Engineer: The target is a polymer-forming protein from Azospirillaceae, possibly a single domain of it: MPTNDMRKLIVGREISLSGEIAACDILVVEGTVEAKLREGRAIEVTDSGLFKGSVEIDEADIGGRFEGDISVRGTLRVRSTGRIQGNIRYGVLEVEQGGLLVGTIETLTGESRARPVKEVEAVVATGTEE

The starting binder is a 91-residue minibinder: NYFDEENVLTLKLNVKAKTSDPRRALRALYRTFEDFEESPEKGEDGVLRLDVNMTLASGKTYDFTAYAYKEDGKFKFEIDEDSELYKELNQ

Structure prediction before any mutation:
Amino acid sequence: MPTNDMRKLIVGREISLSGEIAACDILVVEGTVEAKLREGRAIEVTDSGLFKGSVEIDEADIGGRFEGDISVRGTLRVRSTGRIQGNIRYGVLEVEQGGLLVGTIETLTGESRARPVKEVEAVVATGTEE
Amino acid sequence: NYFDEENVLTLKLNVKAKTSDPRRALRALYRTFEDFEESPEKGEDGVLRLDVNMTLASGKTYDFTAYAYKEDGKFKFEIDEDSELYKELNQ
Repeated sequence: MPTNDMRKLIVGREISLSGEIAACDILVVEGTVEAKLREGRAIEVTDSGLFKGSVEIDEADIGGRFEGDISVRGTLRVRSTGRIQGNIRYGVLEVEQGGLLVGTIETLTGESRARPVKEVEAVVATGTEE
Repeated sequence: NYFDEENVLTLKLNVKAKTSDPRRALRALYRTFEDFEESPEKGEDGVLRLDVNMTLASGKTYDFTAYAYKEDGKFKFEIDEDSELYKELNQ
């Protein structure tokens, strides 16, 4: 859908933001954001970016690091450089070769039957893994 | 404040900058919001108010209000003229 009136934030590499960003529709994270994002439409975390917190959103494209809770009503795309650690829920999951998801993983369509995919051992914080 | 309340959105932000230069830090914040409103040709008159606590790499902090908006199709980003930050940048 065209986004003529969409509110877009692009957090560059030079800053870290925390606070109230629930008012944006599109969030692009090249730097660091610590927040709760609800009712947004799209989030992109580029390969330099880090998001910490929780996200409820229509679409997500993760090329950097995400730590926390992510719930994507539509498509969650994890790029080859993408790293997600935490509680992960999605409508459709697309993972490029090399993308990494650690933690509880389940689909939204199986909400009452869904179990945590597995309890996984903690991975190295912020570090590379496997 | 000349902005209509119905056209003002307020965000409360904590910013940590990776520089000790307040001008560079403010420029990074400016760029964060440069595309906040898509700029249709008809000219939006909405205003984004930011209540900011900004900490530089040196540990120096600033509290200020910033306003982001479009005027004649051009993005404007203005900070409160009474703030310590404004006075330092306009010396």

Where do they meet?

Analyst: Near the target's N-terminus. The binder's first strand pairs with target Ser16, Ser18 and Glu20, while its first helix lies along target Arg7 to Val11. All structures and binding effects here are model predictions, not experimental findings.

Engineer: The first trial puts threonine in place of binder Val8, aspartate in place of Glu38 and glutamate in place of Lys74. Which direction does predicted binding move?

Analyst: Sharply downward, with no reliable pose. Only Glu38 had a steady contact, against target Asn4. Shortening it may matter, but the mutations cannot be separated.

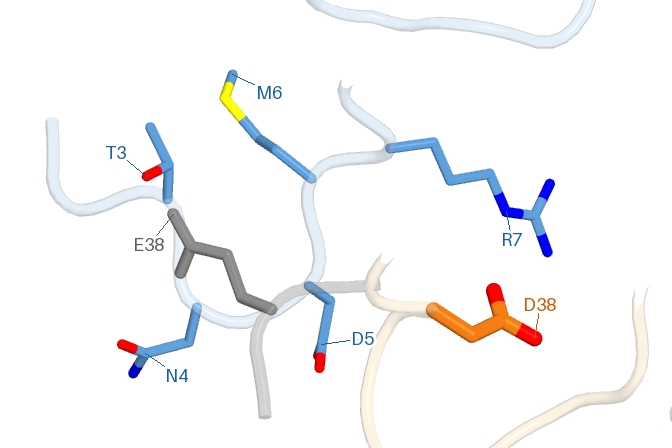
Aspartate in place of Glu38, overlaid on the earlier pose near target Thr3 to Arg7, with old side chains gray, new ones orange and target residues blue. The close-ups each come from a single predicted structure, whose polar contacts are dashed; the discussion ignores those that don't recur across predictions.

Engineer: Is threonine in place of binder Leu9, with isoleucine for Lys12 and aspartate for Asn14, a predicted improvement?

Analyst: No, a step backward, and the pose becomes uncertain. Leu9 rested on target Ala23, while Lys12 and Asn14 paired with the backbone of target Glu20 and Ser18. Aspartate is a poor strand former, which could contribute.

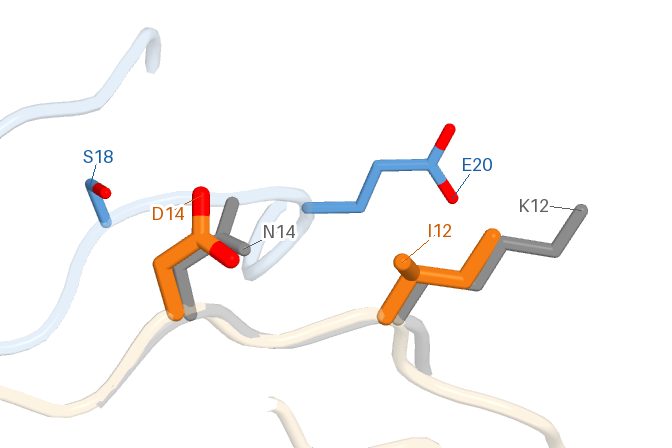
Aspartate in place of Asn14 and isoleucine in place of Lys12, with target Ser18 and Glu20.

Engineer: Does proline in place of binder Asp35 improve or worsen modelled binding?

Analyst: Improves it, giving a new working design. Aspartate touched target Ile10; proline touches both Ile10 and Lys8. A nonpolar ring plausibly suits those carbon-rich side chains better than a carboxylate. Binder Thr32 also gains a hydrogen bond to target Ile10, and binder Tyr2 replaces Leu9 against target Ala23.

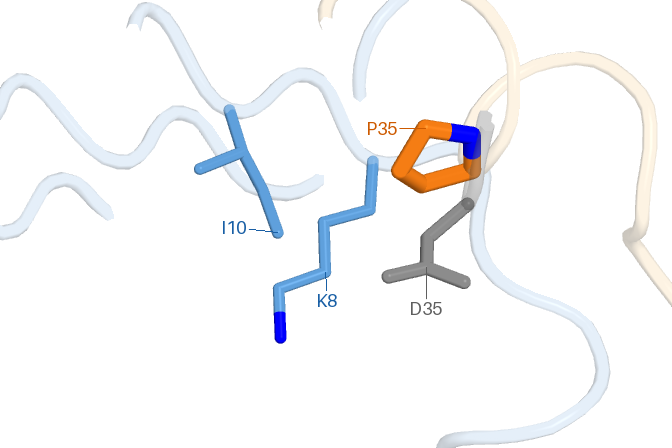
Proline in place of Asp35, with target Lys8 and Ile10.

Engineer: Would threonine in place of binder Asn14, isoleucine for Lys16 and phenylalanine for Thr32 be a predicted gain or loss?

Analyst: A large loss, leaving no dependable pose. All three original residues formed backbone hydrogen bonds with the target. Thr32 also nestled against target Ile10 and Val11, where a bulky ring may not fit, though this trial cannot isolate that.

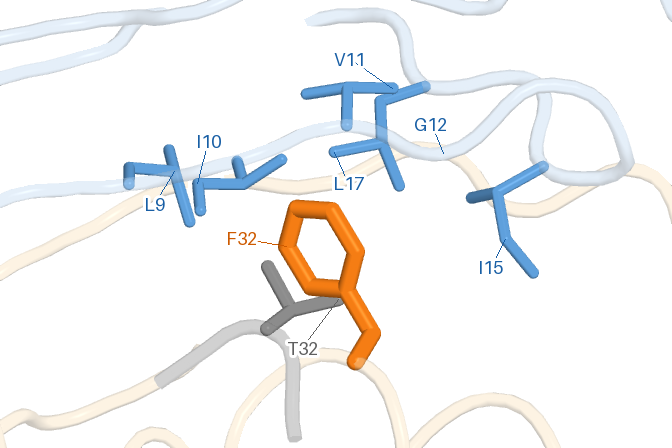
Phenylalanine in place of Thr32, with target Leu9 to Gly12, Ile15 and Leu17.

Engineer: Which way does computed binding go with valine in place of binder Thr10, isoleucine for Leu11 and leucine for Ala28?

Analyst: Steeply downward. Leu28 reaches target Glu14, which alanine only grazed, but positions 10 and 11 draw back from target Glu20. Binder Lys12 loses its hydrogen bonding there too, suggesting that this end of the strand pairing loosens.

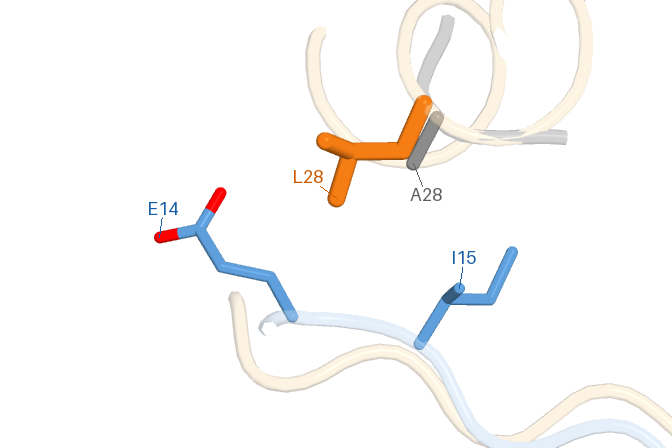
Leucine in place of Ala28, with target Glu14 and Ile15.

Engineer: Is alanine in place of binder Ser39 expected to beat the working design?

Analyst: No, it falls behind. Serine brushed target Met6 and Arg7, whereas alanine holds no steady contact, although binder Leu9 returns to target Ala23. Such small changes explain little.

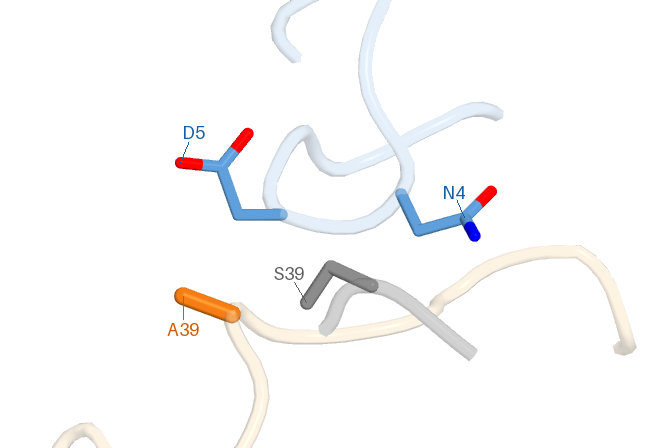
Alanine in place of Ser39, with the old binder overlaid on the new pose near target Asn4 and Asp5.

Engineer: Does proline in place of binder Asp4, with leucine for Pro40 and glycine for Asp45, improve or worsen predicted binding?

Analyst: Worsens it. Position 40 leaves target Asn4, and the other two, both in loops, remain out of contact. Binder Lys18 gains packing on target Arg13, but binder Thr32 and Tyr2 lose theirs on target Ile10 and Ala23.

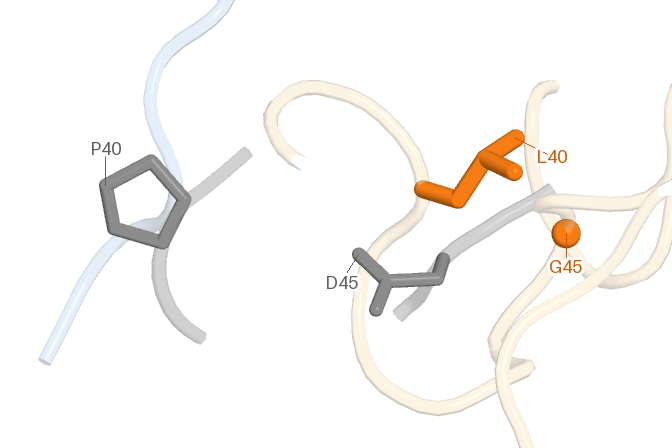
Leucine in place of Pro40 and glycine in place of Asp45, with the old binder overlaid on the new pose.

Engineer: Would methionine in place of binder Leu11, leucine for Pro40 and aspartate for Glu41 be a modelled gain or loss?

Analyst: A gain, and all three carry forward. Position 11 moves from target Glu20 to Ala22, perhaps helped by methionine's flexibility. Binder Leu9 and Ser39 settle against target Ala23 and Arg7, though binder Lys12 loses a hydrogen bond to target Glu20. Leu40 and Asp41 have no steady contacts, and no single mutation can claim the credit.

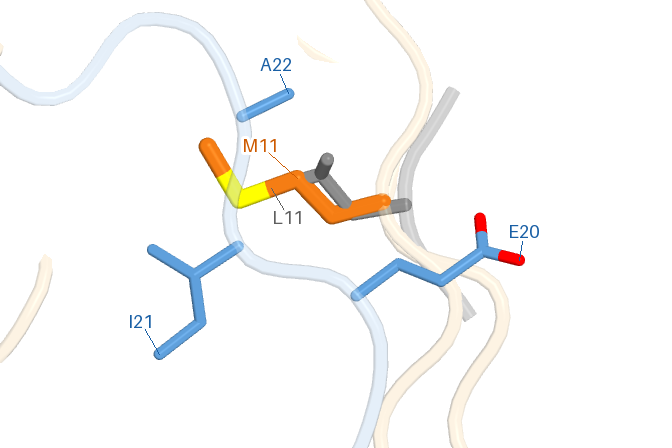
Methionine in place of Leu11, with target Glu20, Ile21 and Ala22.

Engineer: Where does predicted binding move with tyrosine in place of binder Phe75?

Analyst: Nowhere; it stays about flat, so Phe75 remains. Neither ring engages the target from the fourth strand. Binder Leu9 and Lys12 lose contacts with target Ala23 and Glu20 at little apparent cost.

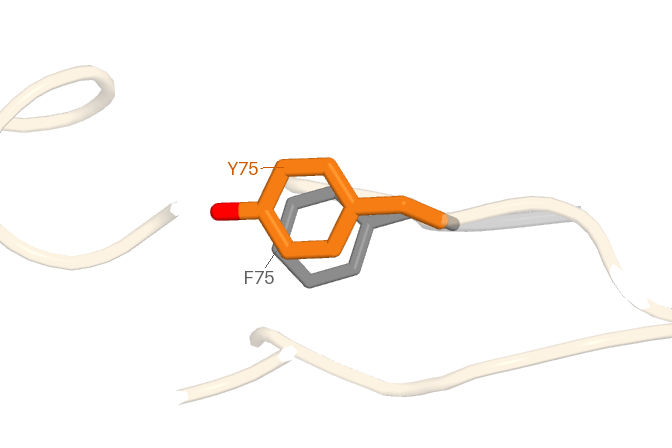
Tyrosine in place of Phe75, with no target residue nearby.

Engineer: Is alanine in place of binder Ser39 a predicted improvement on the present working design?

Analyst: Yes, an improvement, and it is kept. Serine now lies against target Arg7, and alanine preserves that contact. Alanine favors helices and may suit arginine's carbon stem. Since the same mutation lost earlier, its value seems to depend on the neighboring mutations.

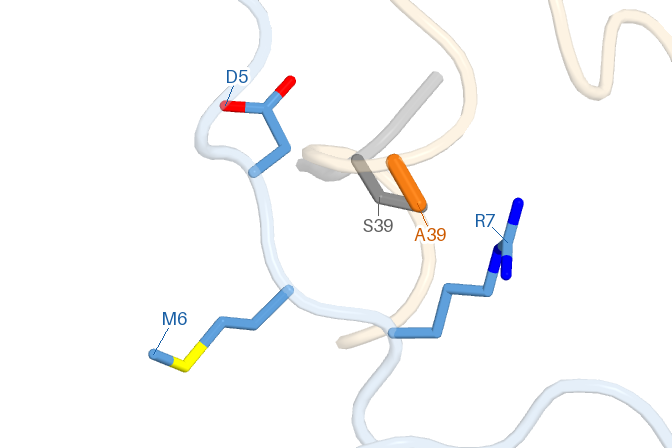
Alanine in place of Ser39, with target Asp5, Met6 and Arg7.

Engineer: Does histidine in place of binder Asn53, with tyrosine for Phe75 and valine for Ile79, improve or worsen computed binding?

Analyst: Worsens it. None steadily touches the target before or after, and binder Ala39 even gains contact with target Met6. The contacts do not explain the decline.

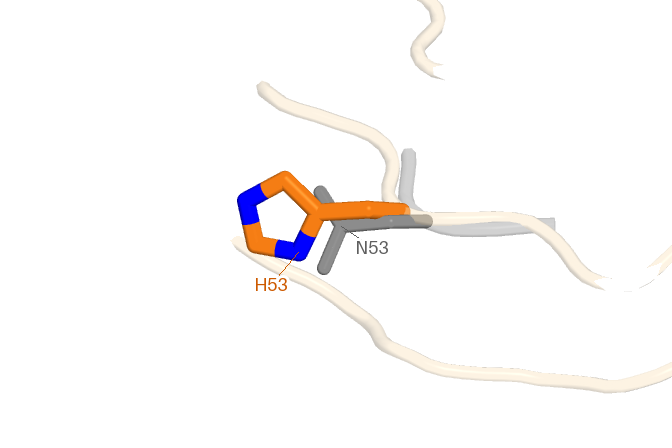
Histidine in place of Asn53, with no target residue nearby.

Engineer: Would proline in place of binder Asp45, leucine for Val52 and histidine for Asn53 be an expected gain or loss?

Analyst: A gain, so all three join the working design. Asp45 had by now formed a salt bridge with target Arg7, which proline only skims. The other two sit away from the target on the second strand. A stiffer loop or better internal packing might compensate, but that is conjecture.

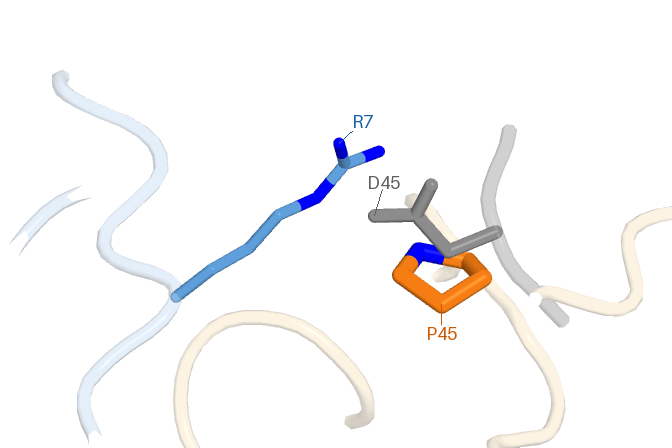
Proline in place of Asp45, with target Arg7.

Engineer: Which direction does modelled binding take with lysine in place of binder Leu29?

Analyst: Far downward, with no trustworthy pose. Leucine only lightly touched target Ile15 and Leu17, but those are hydrophobic neighbors. Burying a charge there probably disrupts the interface or the binder's own core.

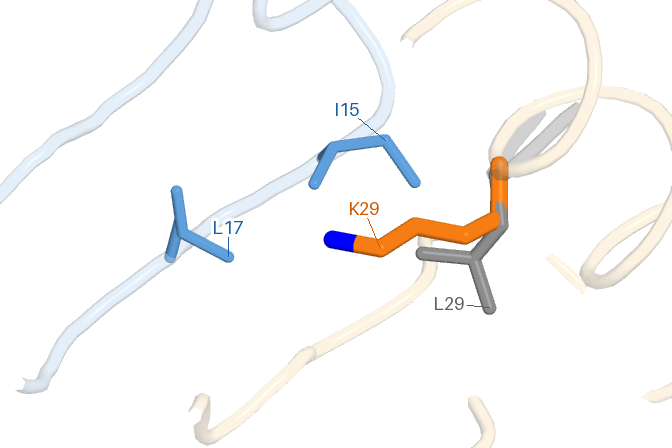
Lysine in place of Leu29, with target Ile15 and Leu17.

Engineer: Is alanine in place of binder Glu37 a predicted improvement?

Analyst: No, roughly equal, and it is not kept. Neither side chain holds a target contact. Neighboring binder Phe36 adds packing on target Lys8, Ala23 and Cys24, without evident benefit.

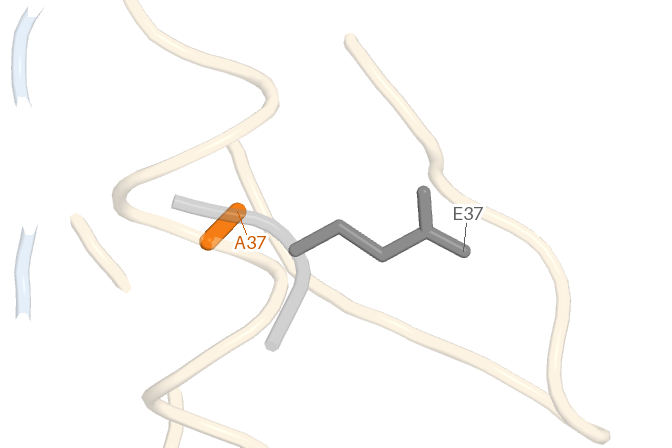
Alanine in place of Glu37, with no target residue nearby.

Engineer: Does leucine in place of binder Lys18, with isoleucine for Arg31 and methionine for Lys42, improve or worsen predicted binding?

Analyst: Worsens it greatly, and the pose shifts. Position 18 loses its hydrogen bond to target Arg13's backbone, position 42 releases target Thr3, and binder Thr32 unpairs from target Ile10. New hydrophobic contacts, including Ile31 on target Leu9, apparently cannot replace those polar anchors.

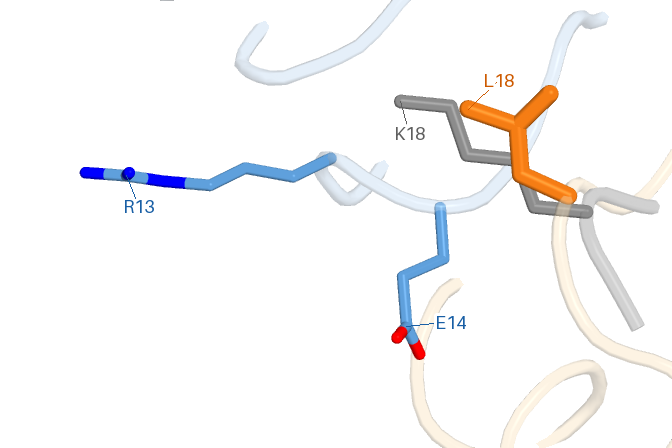
Leucine in place of Lys18, with target Arg13 and Glu14.

Engineer: Would restoring aspartate in place of binder Pro35 be a computed gain or loss?

Analyst: A loss. Aspartate still touches target Lys8 but gives up Ile10. This supports the inference that nonpolar packing matters more here than a negative charge beside lysine.

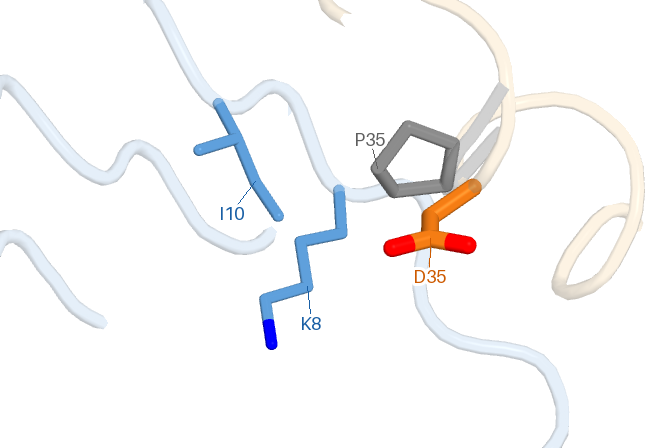
Aspartate in place of Pro35, with target Lys8 and Ile10.

Engineer: Which way does predicted binding move with asparagine in place of binder Val15, histidine for Lys18 and tyrosine for Arg31?

Analyst: Downward, despite added contacts. Asn15 and His18 keep the old ones and both hydrogen-bond to target Ser16, while Tyr31 just grazes target Ile10. Binder Arg24 also gains a salt bridge to target Glu14. One possible cost is placing a polar amide against target Ile15 and Leu17.

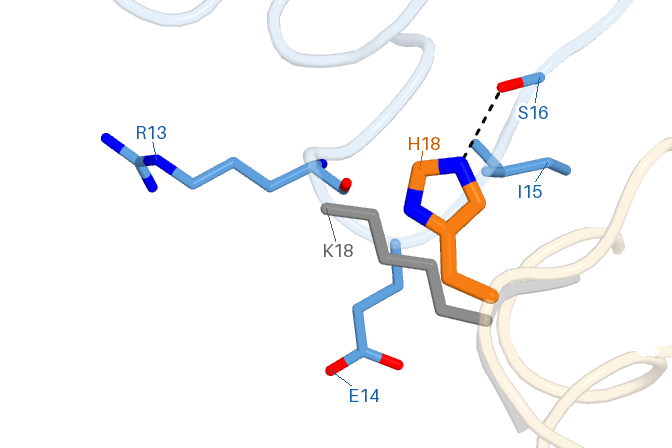
Histidine in place of Lys18, with target Arg13 to Ser16.

Engineer: Is valine in place of binder Lys16 expected to be an improvement?

Analyst: No, about equal, so lysine stays. Both pair with target Ser16 through the backbone, which probably makes the side chain less important.

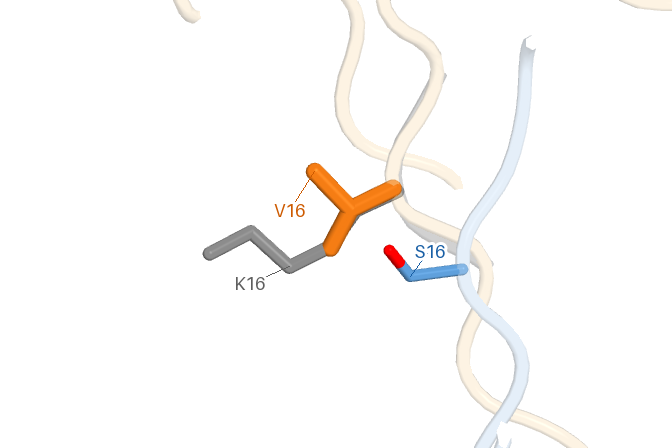
Valine in place of Lys16, with target Ser16.

Engineer: Does valine in place of binder Ala28 improve or worsen modelled binding?

Analyst: Neither; it looks neutral, and alanine stays. Valine sits more closely against target Glu14 and Ile15, and binder Met11 reaches target Leu9, but the extra packing brings no clear advantage.

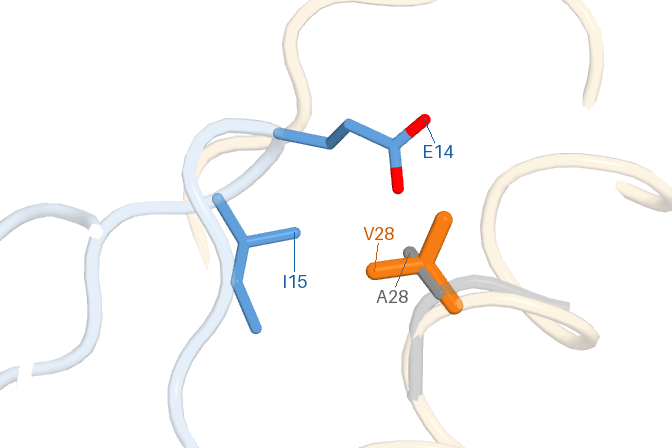
Valine in place of Ala28, with target Glu14 and Ile15.

Engineer: Which design is best overall?

Analyst: The one carrying Met11, Pro35, Ala39, Leu40, Asp41, Pro45, Leu52 and His53. It is predicted to bind far better than the start, with a confidently modelled interface: NYFDEENVLTMKLNVKAKTSDPRRALRALYRTFEPFEEALDKGEPGVLRLDLHMTLASGKTYDFTAYAYKEDGKFKFEIDEDSELYKELNQ

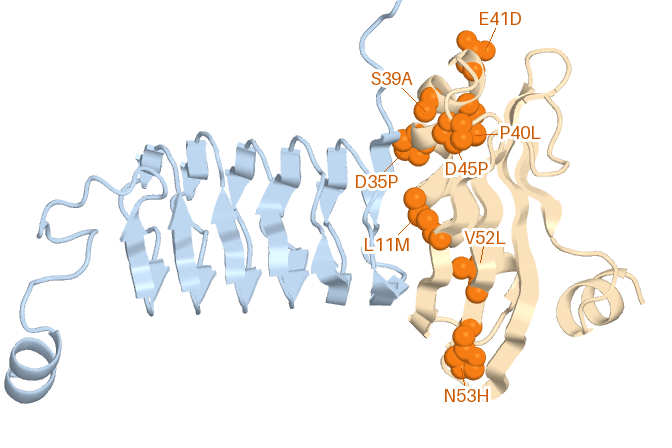
The final complex, with the target pale blue, the binder pale orange and side chains that differ from the start as orange spheres.

Engineer: What does this target want from a binder?

Analyst: The predictions favor backbone pairing along two stretches. Binder Asn14, Lys16 and Lys18 pair with target Ser18, Ser16 and Glu14, with position 16 accepting lysine or valine. Binder Thr32 and Phe36 pair with target Ile10 and Lys8.

Around these, they favor nonpolar side chains: binder Val15 and Leu29 toward target Ile15 and Leu17, Phe33 and Phe36 on target Leu9, and Pro35 on target Lys8 and Ile10. Alanine suits position 39 once it rests on target Arg7. Hydrogen-bonding side chains appear useful at binder positions 18 and 42, facing target Arg13 and Thr3.

They disfavor lysine at binder position 29 and aspartate at 35. Bulk at 32 and a polar residue at 15 are also suspect, though only tried in combinations. Extra contacts alone do not reliably improve predicted binding.